Q: What surface does the binder cover on this target, a carrier domain-containing protein from Mycobacteriaceae?

The target sequence is: MAAIEERMNAIMLTIIRKRTPTADVGDFDKPIYDLDMDSLDVVDLSQALEKEFGVEADLDRVADCDTPSDIGSYFRKLIGSL

The starting antibody Fv is: VH: QVQLQESGPGLVKPSETLSLTCTVSGFSLSKRGLHWVRQAPGKGLEWLGVIIFIGFSEYNTPFTSRLTISVDTSKNQFSLKLSSVTAADTAVYYCARVSDNGFDHWGQGTLVTVSS VL: EIVLTQSPDFQSVTPKEKVTITCRASQSVDDDLHWYQQKPDQSPKLLIKHVSTLASGIPSRFSGSGSGTDFTLTINSLEAEDAATYYCQQSDDFQWTFGQGTKLEIK

A model of the two together, with the target as the first chain:
């Protein structure tokens, strides 16, 4: 697994596990709200990723993500544009 | 006026370390990563890795034990070090910049030959 | 690792004719597929980014299409200067890869 992807997954798991402590990378294809996350948790997740990687995310694009995997895909594109 | 220029020795002995520098101008180092790509003679392009800023590098998996990509912001320089080289590492080495995930600027390339 | 397989490896083409080069990915790369042209002894040149968006200064005879795993580069009316090797490249994961290349020559 790429080092940047490992860092992304660790940040996402830290936030998700505050709501679903048993969550793992295998849960990243589940709908965000099935992981007991609300819209504020999604904003927190986006801000954590922005801070870690020095990117700016469009909150409307983040809000259109259905799963943690979708958020990860969006941020991979942002980081790859650097 | 983005400019990228590779430099380094053209000949490296087997088992030694290949060391290259890419000197950059025309873009901010704080917001841009730099990639290294190589091409063995008569072969295709091979992505080696990227450094986005100090501490954030990604390497092509086969190279993770031998490859280091680094940046010196005071000199506007990026560096590549590849240890324990063999003849298979003979290639033209490019530094390149992305825009919107596409490599829109490339250096001219520098040939490195690994030979006794 | 995402493997990109181009077809054909080599093609000899008459000027003014339409040329099609394909790139197949071993798994979906969404729209993160880009095309490059490389002439002998030159650095690669970006042609198309994100499947179908022409890079700055690229003639409109070049176009790209596809999605997911199957992508196509098309040269609508081949010019002599288009003799080159063409590569696809994916940026969907952090292990970026290139296709093996397609060499075009003029008959």
């Amino acid at each position: 697994m790429a080092a940047i992807e490992e860092r992304m997954n660790a940040i996402m798991l830290t936030i998700i596990r505050k709501r679903t402590p048993t969550a793992d990378v295998g849960d990243f294809d589940k709908p965000i709200y099935d992981l007991d996350m609300d819209s504020l948790d999604v904003v927190d997740l986006s801000q954590a990723l922005e801070k870690e990687f020095g990117v700016e995310a469009d909150l409307d694009r983040v809000a259109d993500c259905d799963t943690p995997s979708d958020i990860g895909s969006y941020f991979r594109k942002l980081i790859g544009s650097l | 006026q983005v400019q990228l220029q590779e430099s380094g020795p053209g000949l490296v002995k087997p088992s030694e370390t290949l060391s290259l520098t890419c000197t950059v101008s025309g873009f901010s180092l704080s917001k841009r990563g730099l990639h290294w790509v190589r091409q063995a003679p008569g072969k295709g392009l091979e992505w080696l890795g990227v450094i986005i800023f100090i501490g954030f590098s990604e390497y092509n998996t086969p190279f993770t034990s031998r490859l280091t990509i680094s940046v010196d912001t005071s000199k506007n320089q990026f560096s590549l070090k590849l240890s324990s080289v063999t003849a298979a590492d003979t290639a033209v080495y490019y530094c390149a910049r992305v825009s919107d995930n596409g490599f829109d600027h490339w250096g001219q390339g520098t040939l490195v030959t690994v030979s006794s | 690792e995402i493997v990109l397989t181009q077809s054909p490896d080599f093609q000899s083409v008459t000027p003014k004719e339409k040329v099609t080069i394909t790139c197949r990915a071993s798994q979906s790369v969404d729209d993160d597929l880009h095309w490059y042209q490389q002439k002998p002894d030159q650095s690669p040149k970006l042609l198309i980014k994100h499947v179908s968006t022409l890079a700055s200064g690229i003639p409109s005879r070049f176009s790209g299409s596809g999605s997911g795993t199957d992508f196509t580069l098309t040269i609508n009316s081949l010019e002599a200067e288009d003799a080159a090797t063409y590569y696809c490249q994916q940026s969907d994961d952090f292990q970026w890869t290139f296709g093996q290349g397609t060499k075009l020559e003029i008959k």

A: It covers a mostly helical patch formed by the target's N-terminal residues A2 to R7, the pair E52 and F53, and the C-terminal stretch R76 to L82. HC and LC mark the binder's heavy and light chains, each numbered sequentially, without an antibody scheme. Every structure and outcome here is a computed prediction, with no laboratory measurement behind it.

Q: The first mutant has F to R at HC position 56, D to L at LC position 31 and F to I at LC position 94. What is predicted for target engagement?

A: Probably much weaker engagement. In the starting design, HC F56 rests against target R7 and E52, LC D31 forms a salt bridge with target K77, and LC F94 lies against target I4, R76 and I79. The mutant cannot be placed reliably, so no single mutation can be blamed. The start remains the parent sequence.

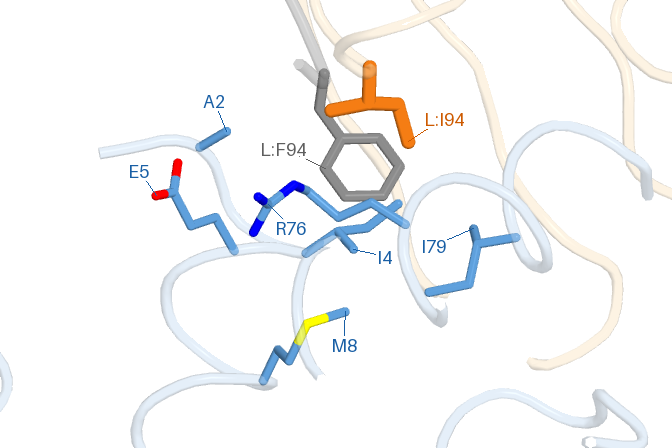
F to I at LC position 94, with the old side chain gray, the new one orange and target residues, including I4, R76 and I79, blue. Dashes in these pictures mark polar contacts in a single prediction; the description keeps to bonds found in a majority of the models.

Q: Is complex formation favoured by I to H at HC position 54, N to H at HC position 101 and F to Y at LC position 94?

A: Favoured in the prediction, and this becomes the parent sequence. HC N101 contacts only target G80, whereas H101 also lies against K77 and S81 and hydrogen bonds to the K77 backbone. LC Y94 trades target I79 for A2 and E5, and HC H54 just grazes target K51 and E52. The salt bridge to target K77 passes from LC D31 to LC D92. Broader coverage may explain the gain, but the mutations share the credit.

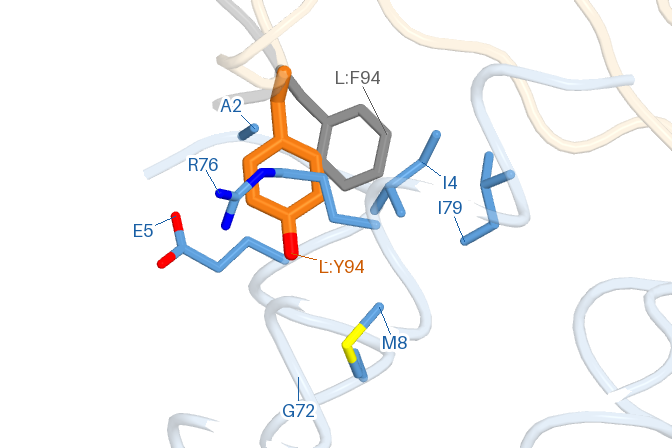
F to Y at LC position 94, with target A2, I4, E5, R76 and I79.

Q: Does E to F at HC position 58 make a weaker or stronger partner?

A: Much weaker, the prediction suggests, so E58 stays. The glutamate hydrogen bonds to the backbone of target A3 and I4, at the start of a helix, where exposed amide groups suit a carboxylate. Phenylalanine cannot make those bonds, which may be why no dependable pose emerges.

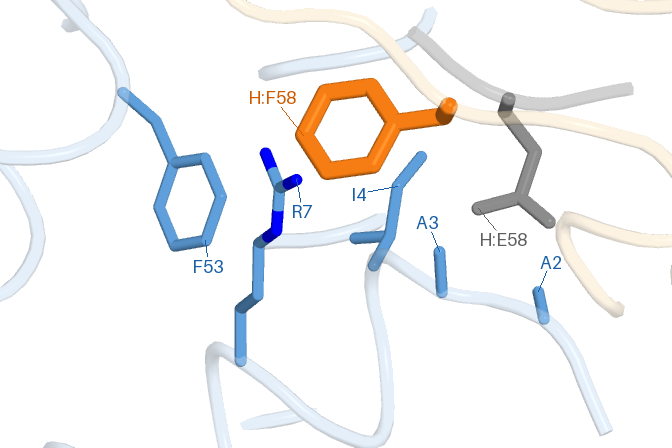
E to F at HC position 58, with target A2, A3 and I4.

Q: What does F to N at HC position 56 do to engagement?

A: Much stronger engagement is predicted, and the mutation joins the parent sequence. The phenylalanine leans on target R7, E52 and F53; asparagine keeps the F53 contact and hydrogen bonds to E52. HC H54 and HC D100 gain bonds to the target backbone, while HC R32 loses its own. A small amide probably suits this charged edge better than a bulky ring.

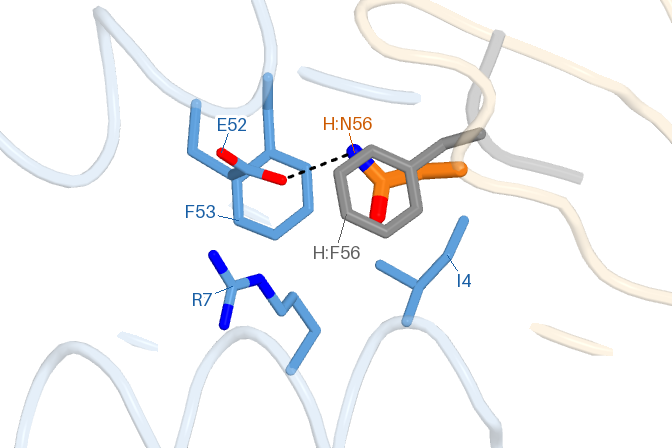
F to N at HC position 56, with target R7, E52 and F53.

Q: Do F to R at HC position 53, E to F at HC position 58 and D to E at LC position 32 favour the complex?

A: It is predicted to be strongly disfavoured, and the parent sequence stands. There, HC F53 touches target F53 and G54, and LC D32 pairs with target K77. The mutant has no trustworthy placement. Replacing HC E58 is already damaging alone, so little can be inferred about the other mutations.

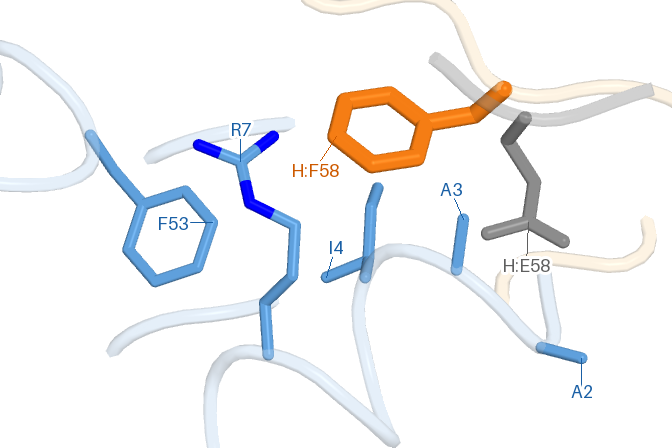
E to F at HC position 58, with target A2, A3, I4 and R7.

Q: Is the mutant with F to P at HC position 53 a weaker or stronger partner?

A: Stronger, as modelled, and it becomes the parent sequence. Position 53 leaves target F53 and G54 for target L82, which HC I52 now also touches, and HC H54 bonds to the target K51 backbone. Proline offers a compact nonpolar surface for the leucine and may also stiffen the loop.

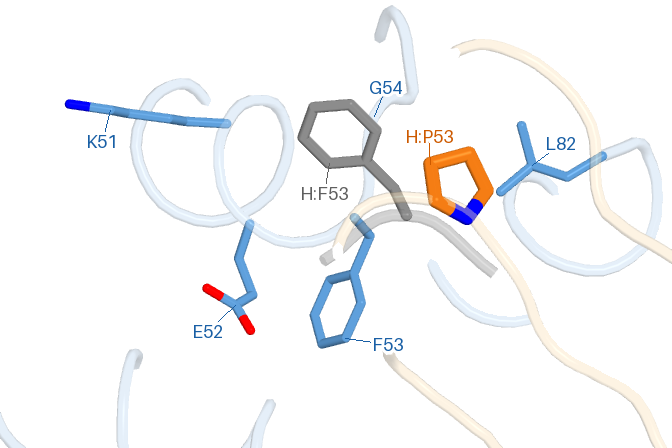
F to P at HC position 53, with target F53, G54 and L82.

Q: How does engagement respond to HC mutations I to Y at position 52, N to S at position 56 and V to I at position 98?

A: It is predicted to weaken, so none is kept. HC Y52 trades target L82 for I4 and G80, and HC I98 adds target L82. HC S56 bonds to target R7 but gives up the asparagine's bonds to E52. That loss may matter, though this mutant does not isolate it.

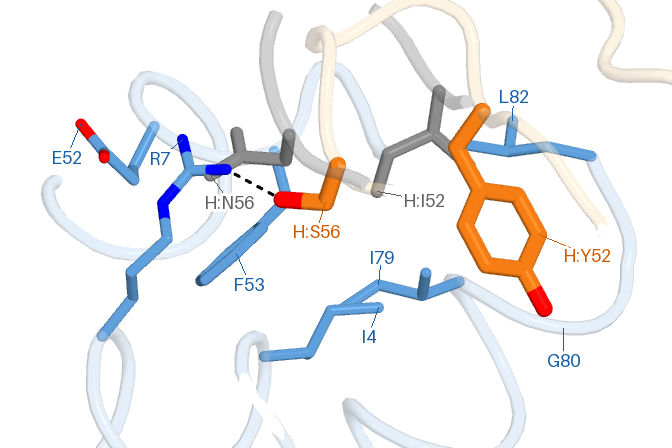
I to Y at HC position 52 and N to S at HC position 56, with target I4, R7, E52 and I79.

Q: Is complex formation favoured or disfavoured by G to N at HC position 33?

A: Neither; predicted formation is about the same, and the parent sequence keeps glycine. Where glycine only brushes target L82, asparagine bonds to the backbone of target I79 and L82. However, HC I52, N56 and V98 each give up contact, so gains and losses may cancel.

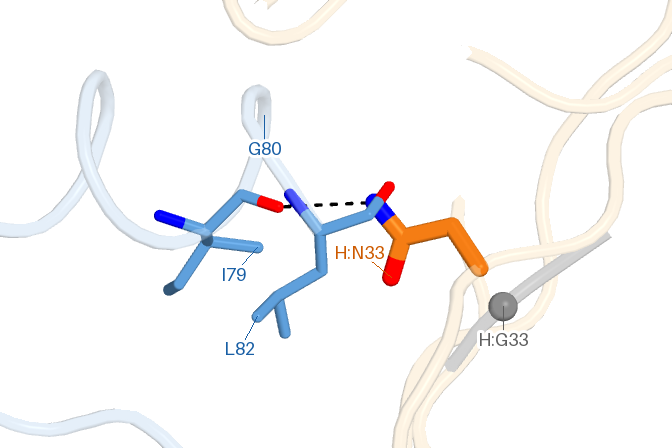
G to N at HC position 33, with target I79, G80 and L82.

Q: Do HC mutations L to I at position 29, R to F at position 32 and S to T at position 57 give a weaker or stronger partner?

A: Stronger, it appears from the prediction, and all three enter the parent sequence. None does more than graze the target, before or after. Elsewhere, HC H54 gains target G54, HC V98 shifts from target S81 to L82, and HC I52 leaves L82. These contacts do not clearly explain the gain.

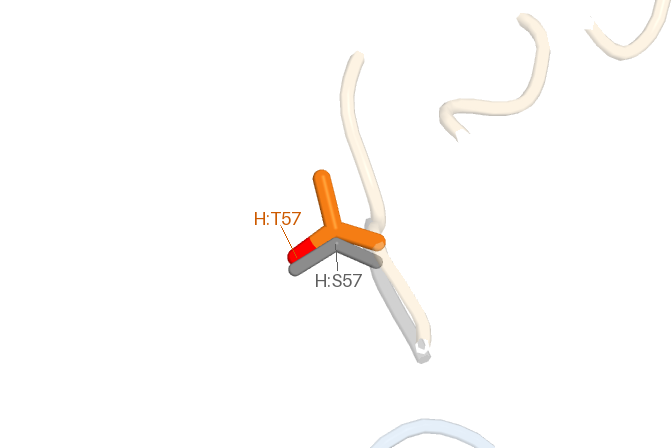
S to T at HC position 57, with no target residue near enough to draw.

Q: What follows for engagement from HC mutations V to P at position 98, S to D at position 99 and H to L at position 101?

A: Much weaker engagement is expected, leaving the parent sequence unchanged. HC P98 scarcely reaches target L82, and HC D99 has no stable contact. HC L101 still touches target G80 and S81 but lacks the hydrogen bonds H101 makes to the K77 and G80 backbone. Together they probably loosen the loop's hold on this helix end.

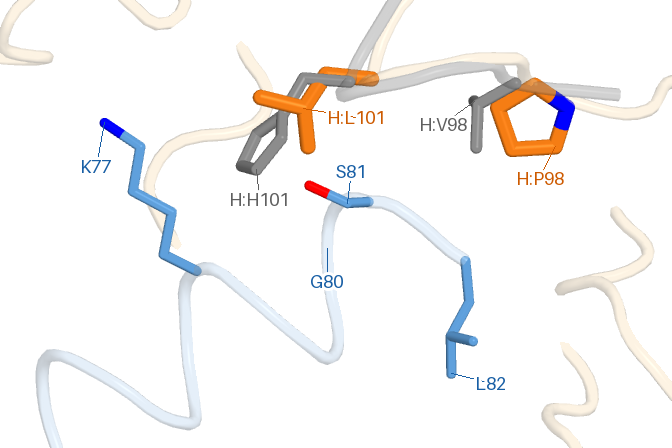
H to L at HC position 101 and V to P at HC position 98, with target K77, G80, S81 and L82.

Q: Does I to Y at HC position 52, on its own, favour the complex?

A: The prediction disfavours it, so isoleucine stays. HC I52 sits against target F53 and I79; tyrosine keeps I79 but exchanges F53 for I4 and L82. HC N56 loses its bonds to target E52, suggesting that the larger ring shifts its neighbours.

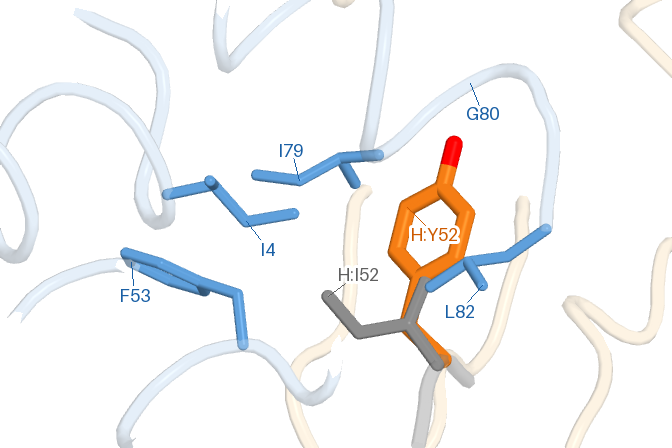
I to Y at HC position 52, with target I4, F53, I79 and L82.

Q: Is the partner weaker or stronger with H to S at HC position 54?

A: Weaker, as computed, and histidine is retained. It bonds to the target K51 backbone and touches G54, whereas serine rests on target F53. Serine is probably too short to make the same bond.

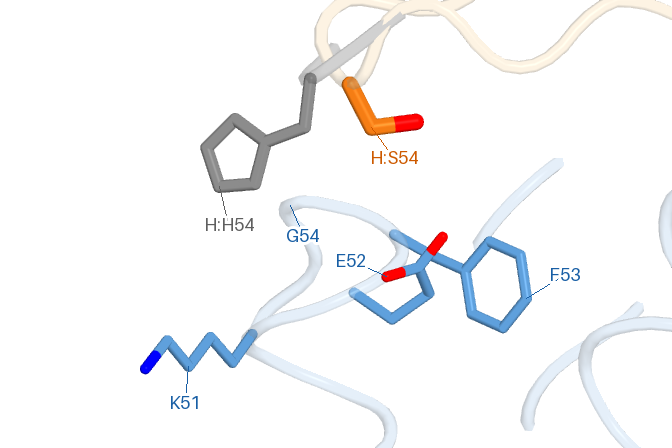
H to S at HC position 54, with target K51, F53 and G54.

Q: What is predicted for engagement with HC mutations P to N at position 53, H to S at position 54 and N to F at position 56?

A: Probably much weaker engagement, so the parent sequence holds. HC N53 leaves target L82 to bond with the G54 backbone, while HC S54 and F56 forfeit the bonds to target K51 and E52. This fits the single mutants comparing those residues at positions 54 and 56; the part played by N53 is unclear.

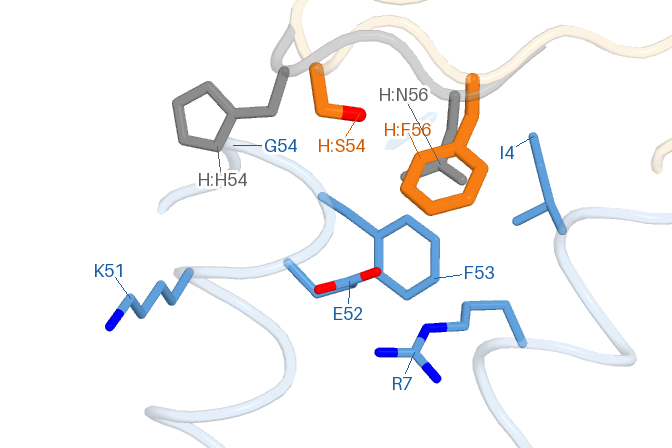
N to F at HC position 56 and H to S at HC position 54, with target R7, K51, E52 and F53.

Q: Is formation favoured by V to I at HC position 98, D to I at HC position 100 and D to G at LC position 32?

A: Strongly disfavoured in the prediction, and none is carried forward. LC G32 loses the salt bridge to target K77, HC I100 loses the backbone bond to target S81, and HC I98 only skims target G80 and L82. HC H101 also loses its hydrogen bonds, so the damage seems to spread beyond the mutated sites.

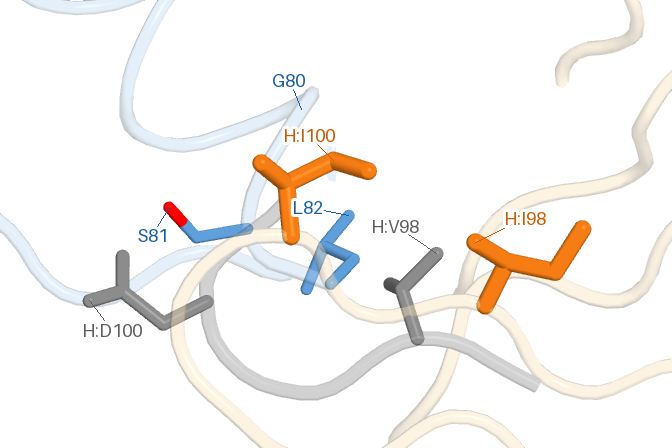
V to I at HC position 98 and D to I at HC position 100, with target G80, S81 and L82.

Q: Does W to Y at LC position 96 make a weaker or stronger partner?

A: Much weaker, by prediction, so tryptophan stays. It lies against target G80, whereas tyrosine hydrogen bonds to that residue's backbone, and HC H101 loses its own bond there. A broad ring may cover the flat surface at glycine better, and the new hydroxyl may compete with H101.

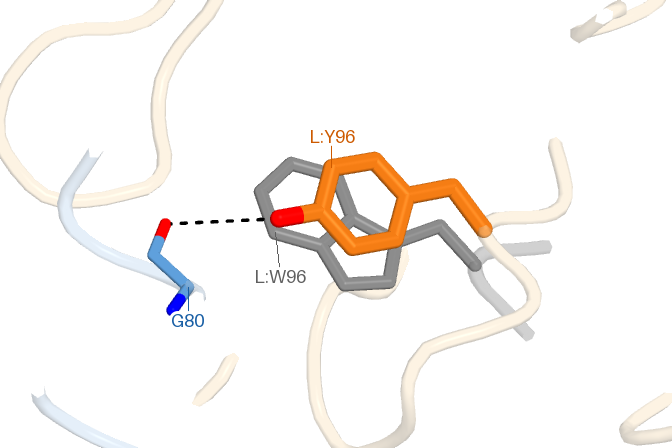
W to Y at LC position 96, with target G80.

Q: How does P to Y at HC position 53 affect engagement?

A: Weaker engagement is predicted, and proline stays. Tyrosine leaves target L82 for F53 and G54, just where the original phenylalanine sits. HC H54 switches from target K51 to E52, and HC N56 loses its bond to the E52 backbone. Both aromatics seem to position this loop less well than proline.

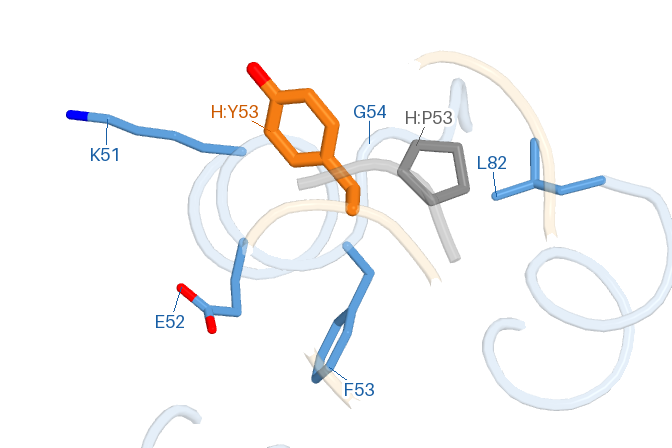
P to Y at HC position 53, with target F53, G54 and L82.

Q: Which design comes out best overall?

A: The one carrying HC I29, F32, P53, H54, N56, T57 and H101, with LC Y94. It is predicted to engage far better than the start, and its interface is modelled with confidence.

Its sequence is: VH: QVQLQESGPGLVKPSETLSLTCTVSGFSISKFGLHWVRQAPGKGLEWLGVIIPHGNTEYNTPFTSRLTISVDTSKNQFSLKLSSVTAADTAVYYCARVSDHGFDHWGQGTLVTVSS VL: EIVLTQSPDFQSVTPKEKVTITCRASQSVDDDLHWYQQKPDQSPKLLIKHVSTLASGIPSRFSGSGSGTDFTLTINSLEAEDAATYYCQQSDDYQWTFGQGTKLEIK

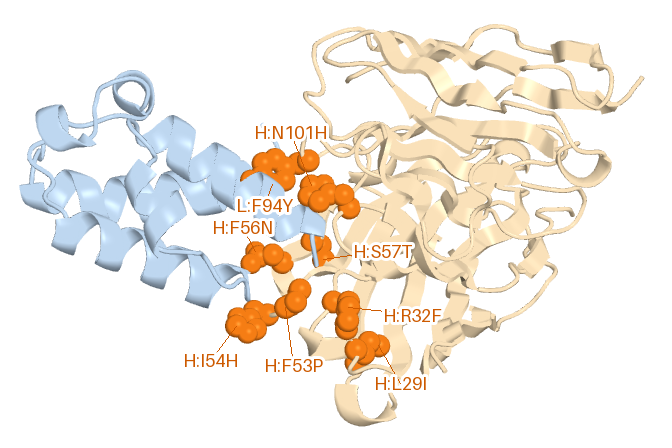
The whole final complex, target pale blue and binder pale orange, with side chains that differ from the start as orange spheres.

Q: What does this target want from a binder?

A: The predictions favour polar side chains that reach the backbone near its helix ends: HC E58 at target A3 and I4, HC H54 and N56 at target K51 and E52, and HC H101 at target K77. They favour compact nonpolar residues at HC 52, 53 and 98 against target F53, I79 and L82. In the best design, LC W96 covers target G80, LC Y94 spans target I4 and R76, and acidic LC D30 and D32 pair with target K77.

They argue against aromatics at HC 52, 53, 56 and 58, serine at HC 54 and tyrosine at LC 96. A new hydrogen bond seems to offer little when it costs neighbouring residues their contacts.